Client: The target is a monooxygenase from Alphaproteobacteria: MPRDRLEGLFRAAVPEYARVPGLIRKYFTIGDDNRAGGIYLWSSRAAAEAWYNDAWKAGVAKRWGAPANVSYFAVPALVDGQTPDFPAAK

The starting nanobody is: QVQLQESGGGLVQPGGSLRLSCAASGSAFSRNLVGWYRQVPGKERELVATINIVGETDFADSARGRFTISRGNAKNTVYLQMNNLKPEDTAVYYCWSISFPSGGDETWGQGTQVTVSS

Folding the sequences together gives this model.
């Protein structure tokens, strides 16, 4: 998928994540190799595990031809810097 | 799982209008990004229009200003209104949706032919 199209789909998807239970924040990511991904901040491990359920994992595997790779990290601290607002487009 | 059925294709004169409909069975569209692709024989499918859960729309440059996309009221239906049609719009039009709770699972309709010819 062309990168510009992926970016458009990500922007269109933003409102769909607003109501995910326990989701605090999501960064939609594109790696230097153009691989799509996400970085999610959850209120609890249980909320994250409810999202990364069997249907979600099956859909990821079907779309990408490989199992989802989910890694968990504790986040004991967070800071919001004073840099201006997140850009709407690249 | 969601199954999609298109309708409303057909033959129309240049400058004419046509409205395509897509009905979903199974899961509701209200949790999916939904849209339309089209395909000319020998070419890849190209995105035409999308509508998201809050009603925000986006269009390919070739469709912007001529096509509109909308949802049915309380339904699993999406419409593509195509105005000022041109011979270049001749293609098979596919309804499409993607489910983010299902890890980006895509669903495609079987397609409906749109032919613009005098």
């Amino acid at each position: 998928m062309p990168r510009d199209r992926l970016e458009g789909l990500f922007r269109a998807a933003v409102p769909e994540y607003a109501r995910v239970p326990g989701l605090i924040r999501k960064y939609f990511t594109i790696g230097d190799d153009n691989r799509a991904g996400g970085i999610y901040l959850w209120s609890s491990r249980a909320a994250a595990e409810a999202w990364y359920n069997d249907a979600w994992k099956a859909g990821v595997a079907k779309r990408w031809g490989a199992p989802a790779n989910v890694s968990y990290f504790a986040v004991p601290a967070l800071v919001d810097g004073q840099t201006p607002d997140f850009p709407a487009a690249k | 799982q969601v199954q999609l059925q298109e309708s409303g294709g057909g033959l129309v004169q240049p400058g004419g209008s046509l409205r395509l409909s897509c009905a979903a069975s199974g899961s509701a569209f209200s949790r999916n990004l939904v849209g339309w692709y089209r395909q000319v024989p020998g070419k890849e499918r190209e995105l035409v229009a999308t509508i998201n859960i809050v009603g925000e729309t986006d269009f390919a440059d070739s469709a912007r200003g001529r096509f509109t996309i909308s949802r049915g009221n309380a339904k699993n239906t999406v419409y593509l209104q195509m105005n000022n049609l041109k011979p270049e719009d001749t293609a098979v039009y596919y309804c499409w949706s993607i489910s983010f709770p299902s890890g980006g699972d895509e669903t495609w309709g079987q397609g409906t032919q749109v032919t613009v010819s005098s």

How does it sit?

Consultant: The structures and each mutation's effect are computed predictions, not measurements. Numbering runs sequentially along each chain, without an antibody scheme.

The nanobody lies against target helices. Its L33 in CDR1 and N52, I53 and V54 in CDR2 cover the target's A12, P15 and E16. In CDR3, F100 rests on target A13, E16 and Y17, P101 meets target W51, and D105 and E106 form salt bridges with target K62 and R63. Framework Y37 hydrogen-bonds to target R5.

Client: That design is the current lead, then. With V to D at position 54 and G to I at position 103, does it bind more tightly or more loosely?

Consultant: More loosely, by prediction. Binder V54 sits against target P15, and G103 grazes target W56, G59, V60 and R63. The variant has no reliable placement, and this round cannot separate the mutations.

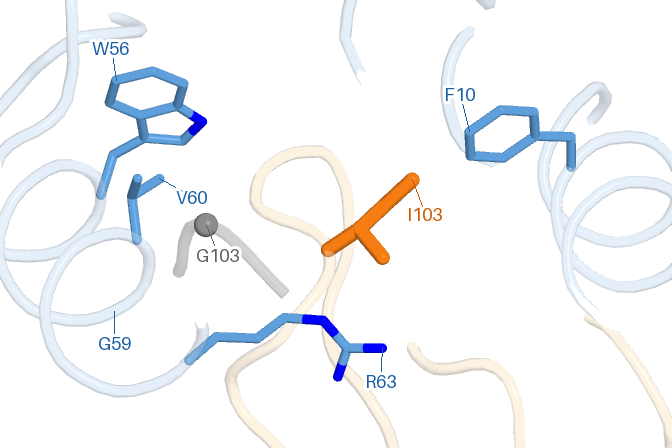
G to I at position 103, overlaid on the earlier pose, with the old residue gray, the new orange, and target W56, G59, V60 and R63 blue. Each close-up shows one of several predicted models, with close polar atoms joined by dashes; the text counts only contacts that most of the models share.

Client: Would V to D at position 54 alone mature affinity?

Consultant: No, it erodes predicted affinity. The pose is uncertain, but a charged carboxylate probably suits the nonpolar ring of target P15 less well than valine does.

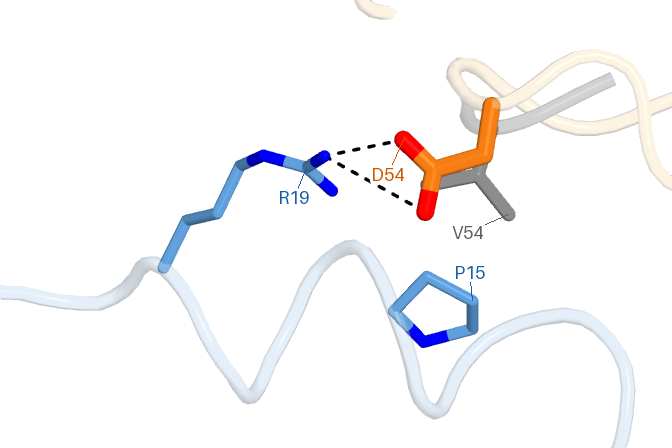
V to D at position 54, beside target P15 and R19.

Client: Is F to W at position 100 with S to G at position 102 an upgrade or a downgrade?

Consultant: A predicted downgrade. Binder F100 lies on target A13, E16 and Y17, while S102 skims target A55, W56, G59 and V60. A larger ring and a more flexible backbone arrive together, with no dependable pose to show which matters.

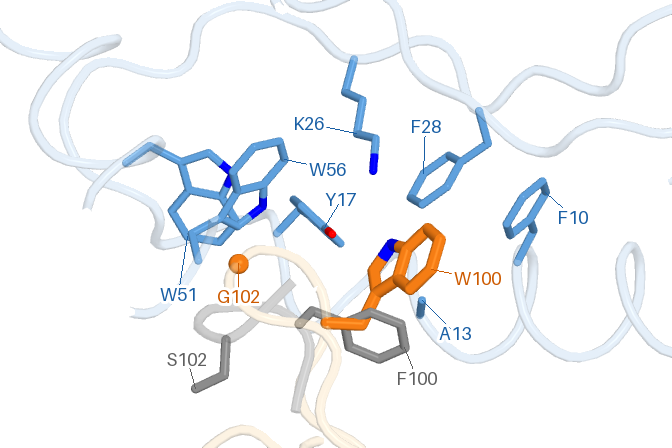
F to W at position 100 and S to G at position 102, overlaid on the earlier pose near target A13, Y17, W51 and W56.

Client: Would V to I at position 54 with I to T at position 98 be preferred over the current lead?

Consultant: No, the lead is expected to bind better. The variant's placement is unresolved. Extra bulk at target P15 could hurt, as could shrinking CDR3's I98, which brushes target R63.

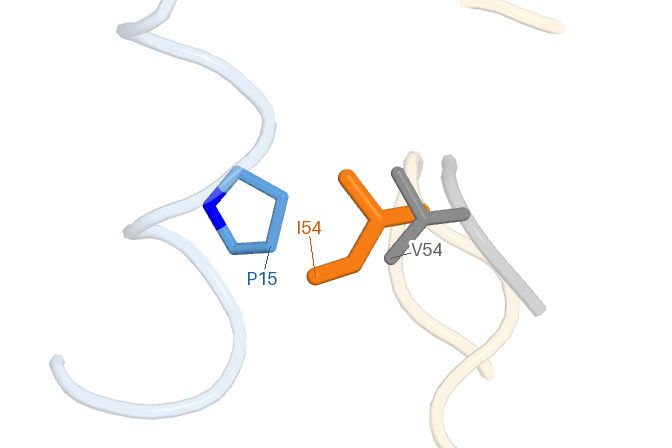
V to I at position 54, overlaid on the earlier pose beside target P15.

Client: Does L to N at position 33 tighten or loosen binding?

Consultant: It loosens predicted binding. Binder L33 nestles against target A12, and its backbone hydrogen-bonds to target E16. No clear pose emerges, but polar asparagine plausibly gives up that hydrophobic packing.

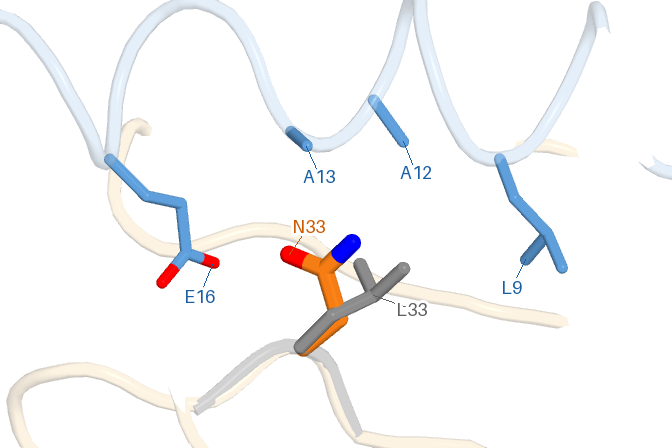
L to N at position 33, overlaid on the earlier pose near target L9, A12, A13 and E16.

Client: Is G to D at position 103 affinity-maturing?

Consultant: No, computed affinity falls. Glycine lies lightly against target W56, G59, V60 and R63, where there may be little room for a charged side chain. The variant's own contacts are uncertain.

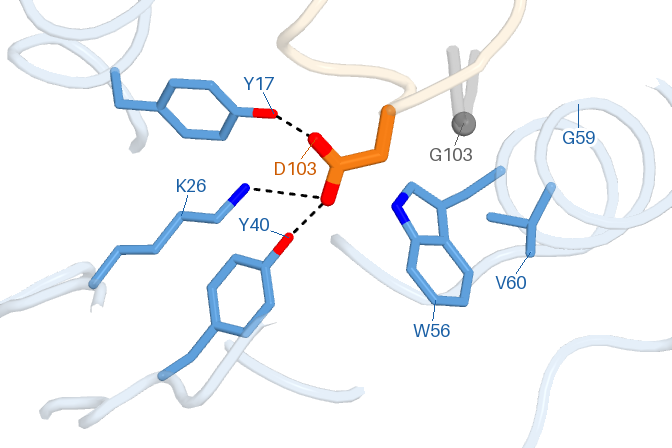
G to D at position 103, near target W56, G59 and V60.

Client: Is S to I at position 102 an upgrade or a downgrade?

Consultant: A modelled downgrade. Serine only skims the target helix around W56. Branched, hydrophobic isoleucine may fit this loop poorly, though there is no trustworthy pose to confirm it.

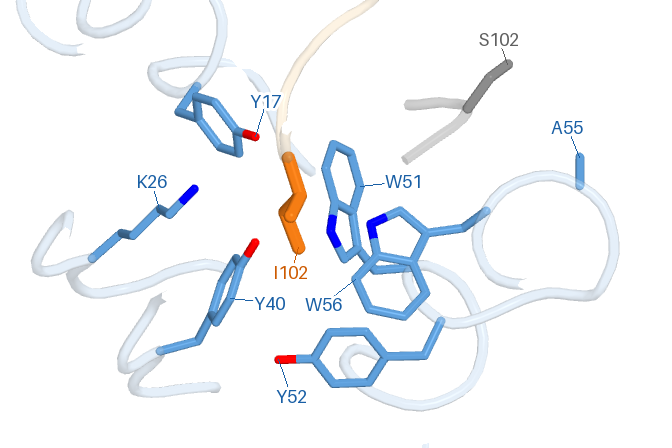
S to I at position 102, overlaid on the earlier pose near target W51, A55 and W56.

Client: Would you prefer N to M at position 52 with G to V at position 103?

Consultant: No, the lead is predicted to bind better. Binder N52 hydrogen-bonds to the backbone of target A12, which methionine's side chain cannot replicate, and valine adds bulk near target V60. Either could explain the unsettled pose.

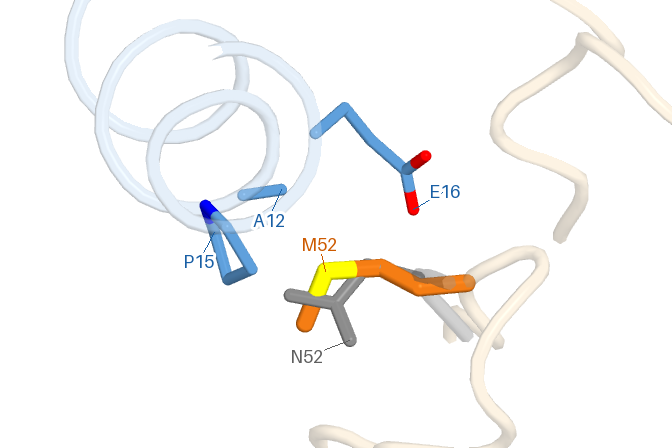
N to M at position 52, near target A12, P15 and E16.

Client: With N to K at position 32 and I to T at position 98, is binding tighter or looser?

Consultant: Looser, the prediction says. Binder N32 and I98 make only glancing contact with target E16 and R63, respectively. The variant cannot be placed reliably, and those contacts do not explain the loss.

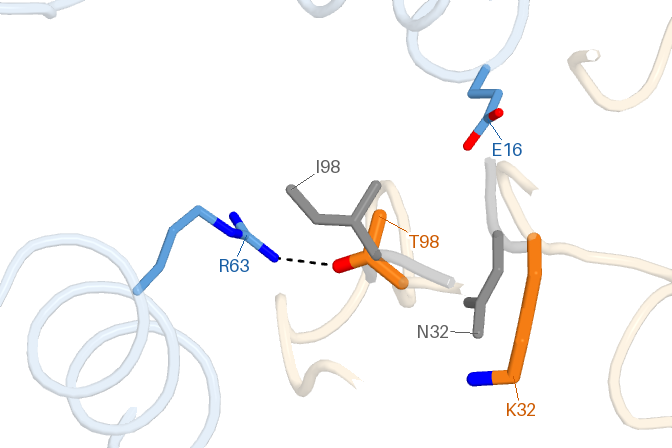
N to K at position 32 and I to T at position 98, with target E16 and R63.

Client: Would I to G at position 98 with P to I at position 101 mature affinity?

Consultant: No, modelled affinity erodes. Binder P101 rests on target W51, and I98 brushes target R63. Replacing both may reshape CDR3, but the new arrangement is unclear.

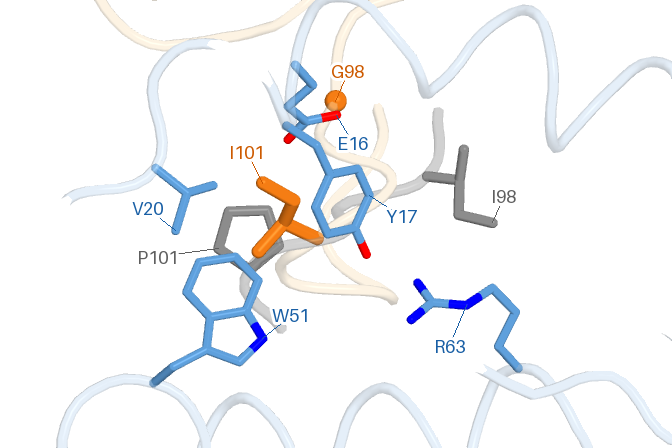
I to G at position 98 and P to I at position 101, with target Y17, W51 and R63.

Client: Is F to W at position 100 with P to A at position 101 an upgrade or a downgrade?

Consultant: A large predicted upgrade, and it becomes the current lead. Binder W100 keeps the contacts with target A13, E16 and Y17, and A101 still meets target W51. Binder I53 gains packing against target R19, while L33 loses its backbone hydrogen bond to target E16. Perhaps removing proline's constraint lets the loop seat the larger ring.

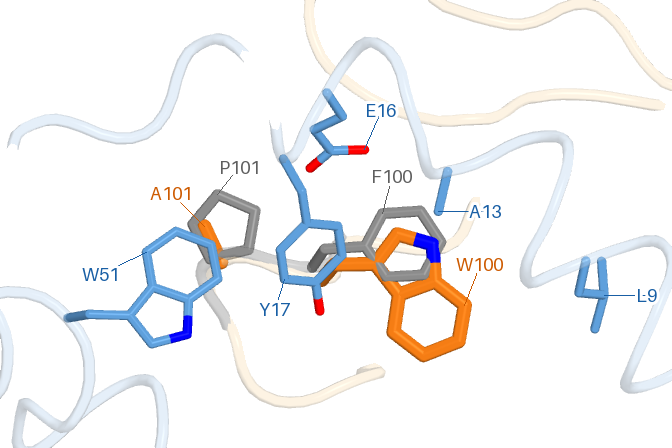
F to W at position 100 and P to A at position 101, with target A13, E16, Y17 and W51.

Client: Would adding S to G at position 102 now be preferred?

Consultant: No, neither is predicted to bind better, so serine stays. Both residues graze target A55, W56, G59 and V60. This variant differs from the unfavorable third-round design only by alanine replacing proline at 101, so that mutation matters, at least alongside binder W100 and G102.

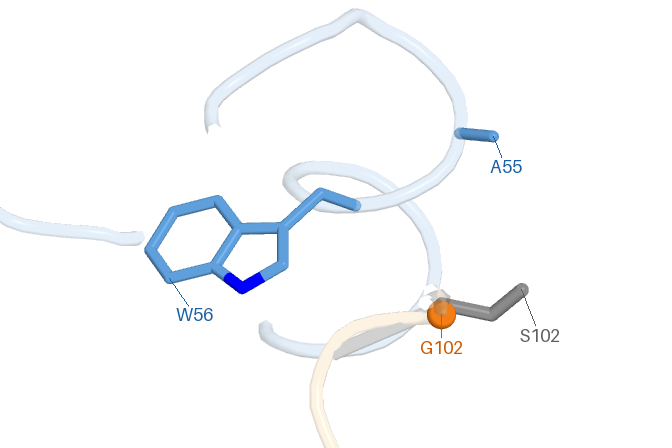
S to G at position 102, beside target A55 and W56.

Client: With W to L at position 96 and G to R at position 104, is binding tighter or looser?

Consultant: Far looser, by prediction. Binder W96 leans on target L9, and G104 lies near target R63. No convincing pose remains. Lost aromatic packing or repulsion between arginines could be responsible.

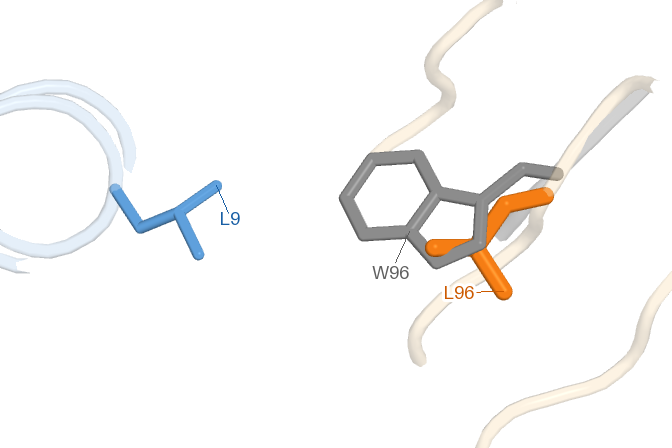
W to L at position 96, overlaid on the earlier pose beside target L9.

Client: Is E to W at position 56 affinity-maturing?

Consultant: No, predicted affinity stays flat, and the lead stands. This CDR2 glutamate hardly reaches target P15, whereas tryptophan lies against target P15, A89 and K90. More contact does not guarantee a gain.

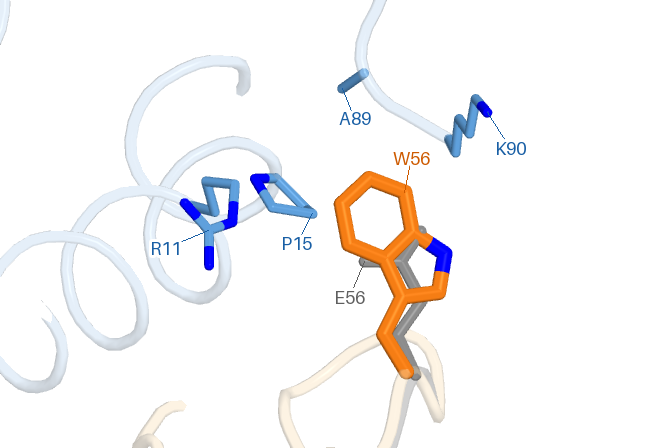
E to W at binder position 56, near target P15, A89 and K90.

Client: Is I to F at position 53 an upgrade or a downgrade?

Consultant: A sideways move in predicted binding, so isoleucine stays. Both side chains cover target P15, E16 and R19. Binder R31 gains packing against target E16 but approaches the like-charged target R19, and those effects may cancel.

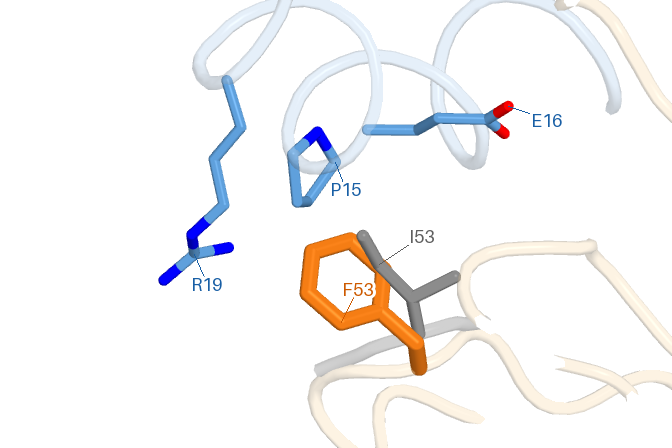
I to F at position 53, against target P15, E16 and R19.

Client: Would A to I at position 28 with S to R at position 102 be preferred?

Consultant: Yes, it is expected to bind better, and both mutations join the current lead. Position 28 in CDR1 makes no lasting target contact either way. Binder R102, like serine, skims target A55, W56, G59 and V60, while binder G104 gains a backbone hydrogen bond to target R63. That bond may help, but neither mutation can be credited alone.

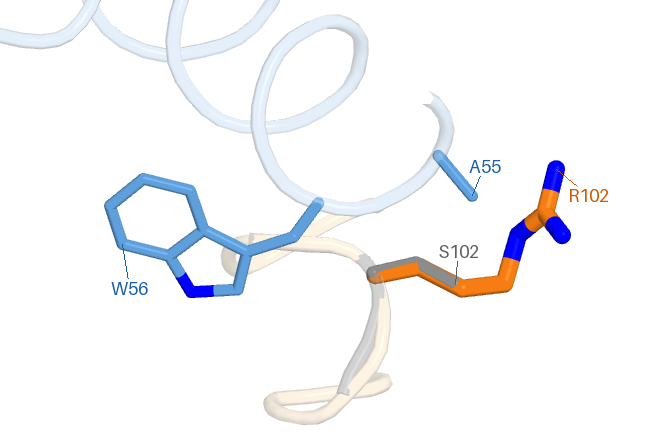
S to R at position 102, beside target A55 and W56.

Client: Does V to A at position 34 tighten or loosen binding?

Consultant: It tightens predicted binding and is carried forward. Neither residue at this CDR1 position steadily touches the target, so contacts do not explain the gain. An indirect effect on loop seating is possible.

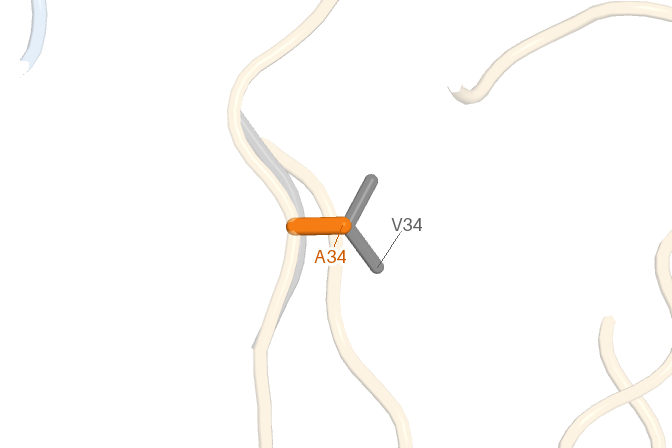
V to A at position 34, with no target residue close enough to draw.

Client: Which design is best overall?

Consultant: The one carrying I28, A34, W100, A101 and R102. It has a confidently modelled interface and is predicted to bind far better than the start: QVQLQESGGGLVQPGGSLRLSCAASGSIFSRNLAGWYRQVPGKERELVATINIVGETDFADSARGRFTISRGNAKNTVYLQMNNLKPEDTAVYYCWSISWARGGDETWGQGTQVTVSS

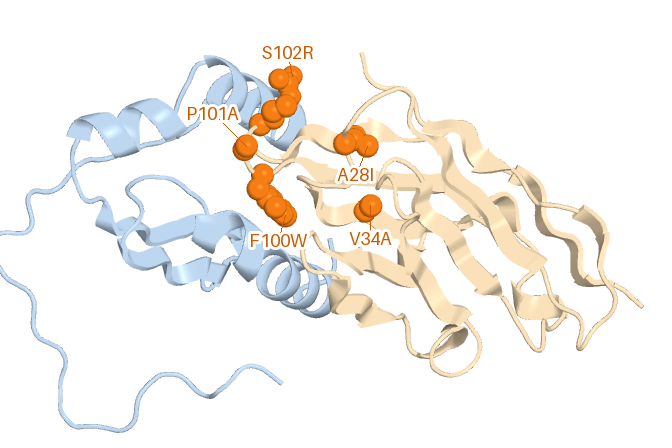
The final complex, with the target pale blue, the binder pale orange and side chains differing from the start as orange spheres.

Client: What does this target want from a binder?

Consultant: The predictions favor hydrophobic binder residues at 33, 53 and 54 over target A12, P15, E16 and R19, with binder N52 hydrogen-bonding to the backbone of target A12. In CDR3, they favor tryptophan at 100 on target A13 and Y17, paired with alanine at 101 on target W51. Glycines at 103 and 104 offer backbone hydrogen bonds to target V60 and R63, and acidic residues at 105 and 106 pair with target K62 and R63. Away from the contacts, alanine is preferred to valine at 34.

They disfavor asparagine at 33, aspartate at 54 or 103, and isoleucine at 102, at least in the starting design, although later designs accommodate glycine or arginine at 102. They also argue strongly against combining leucine at 96 with arginine at 104.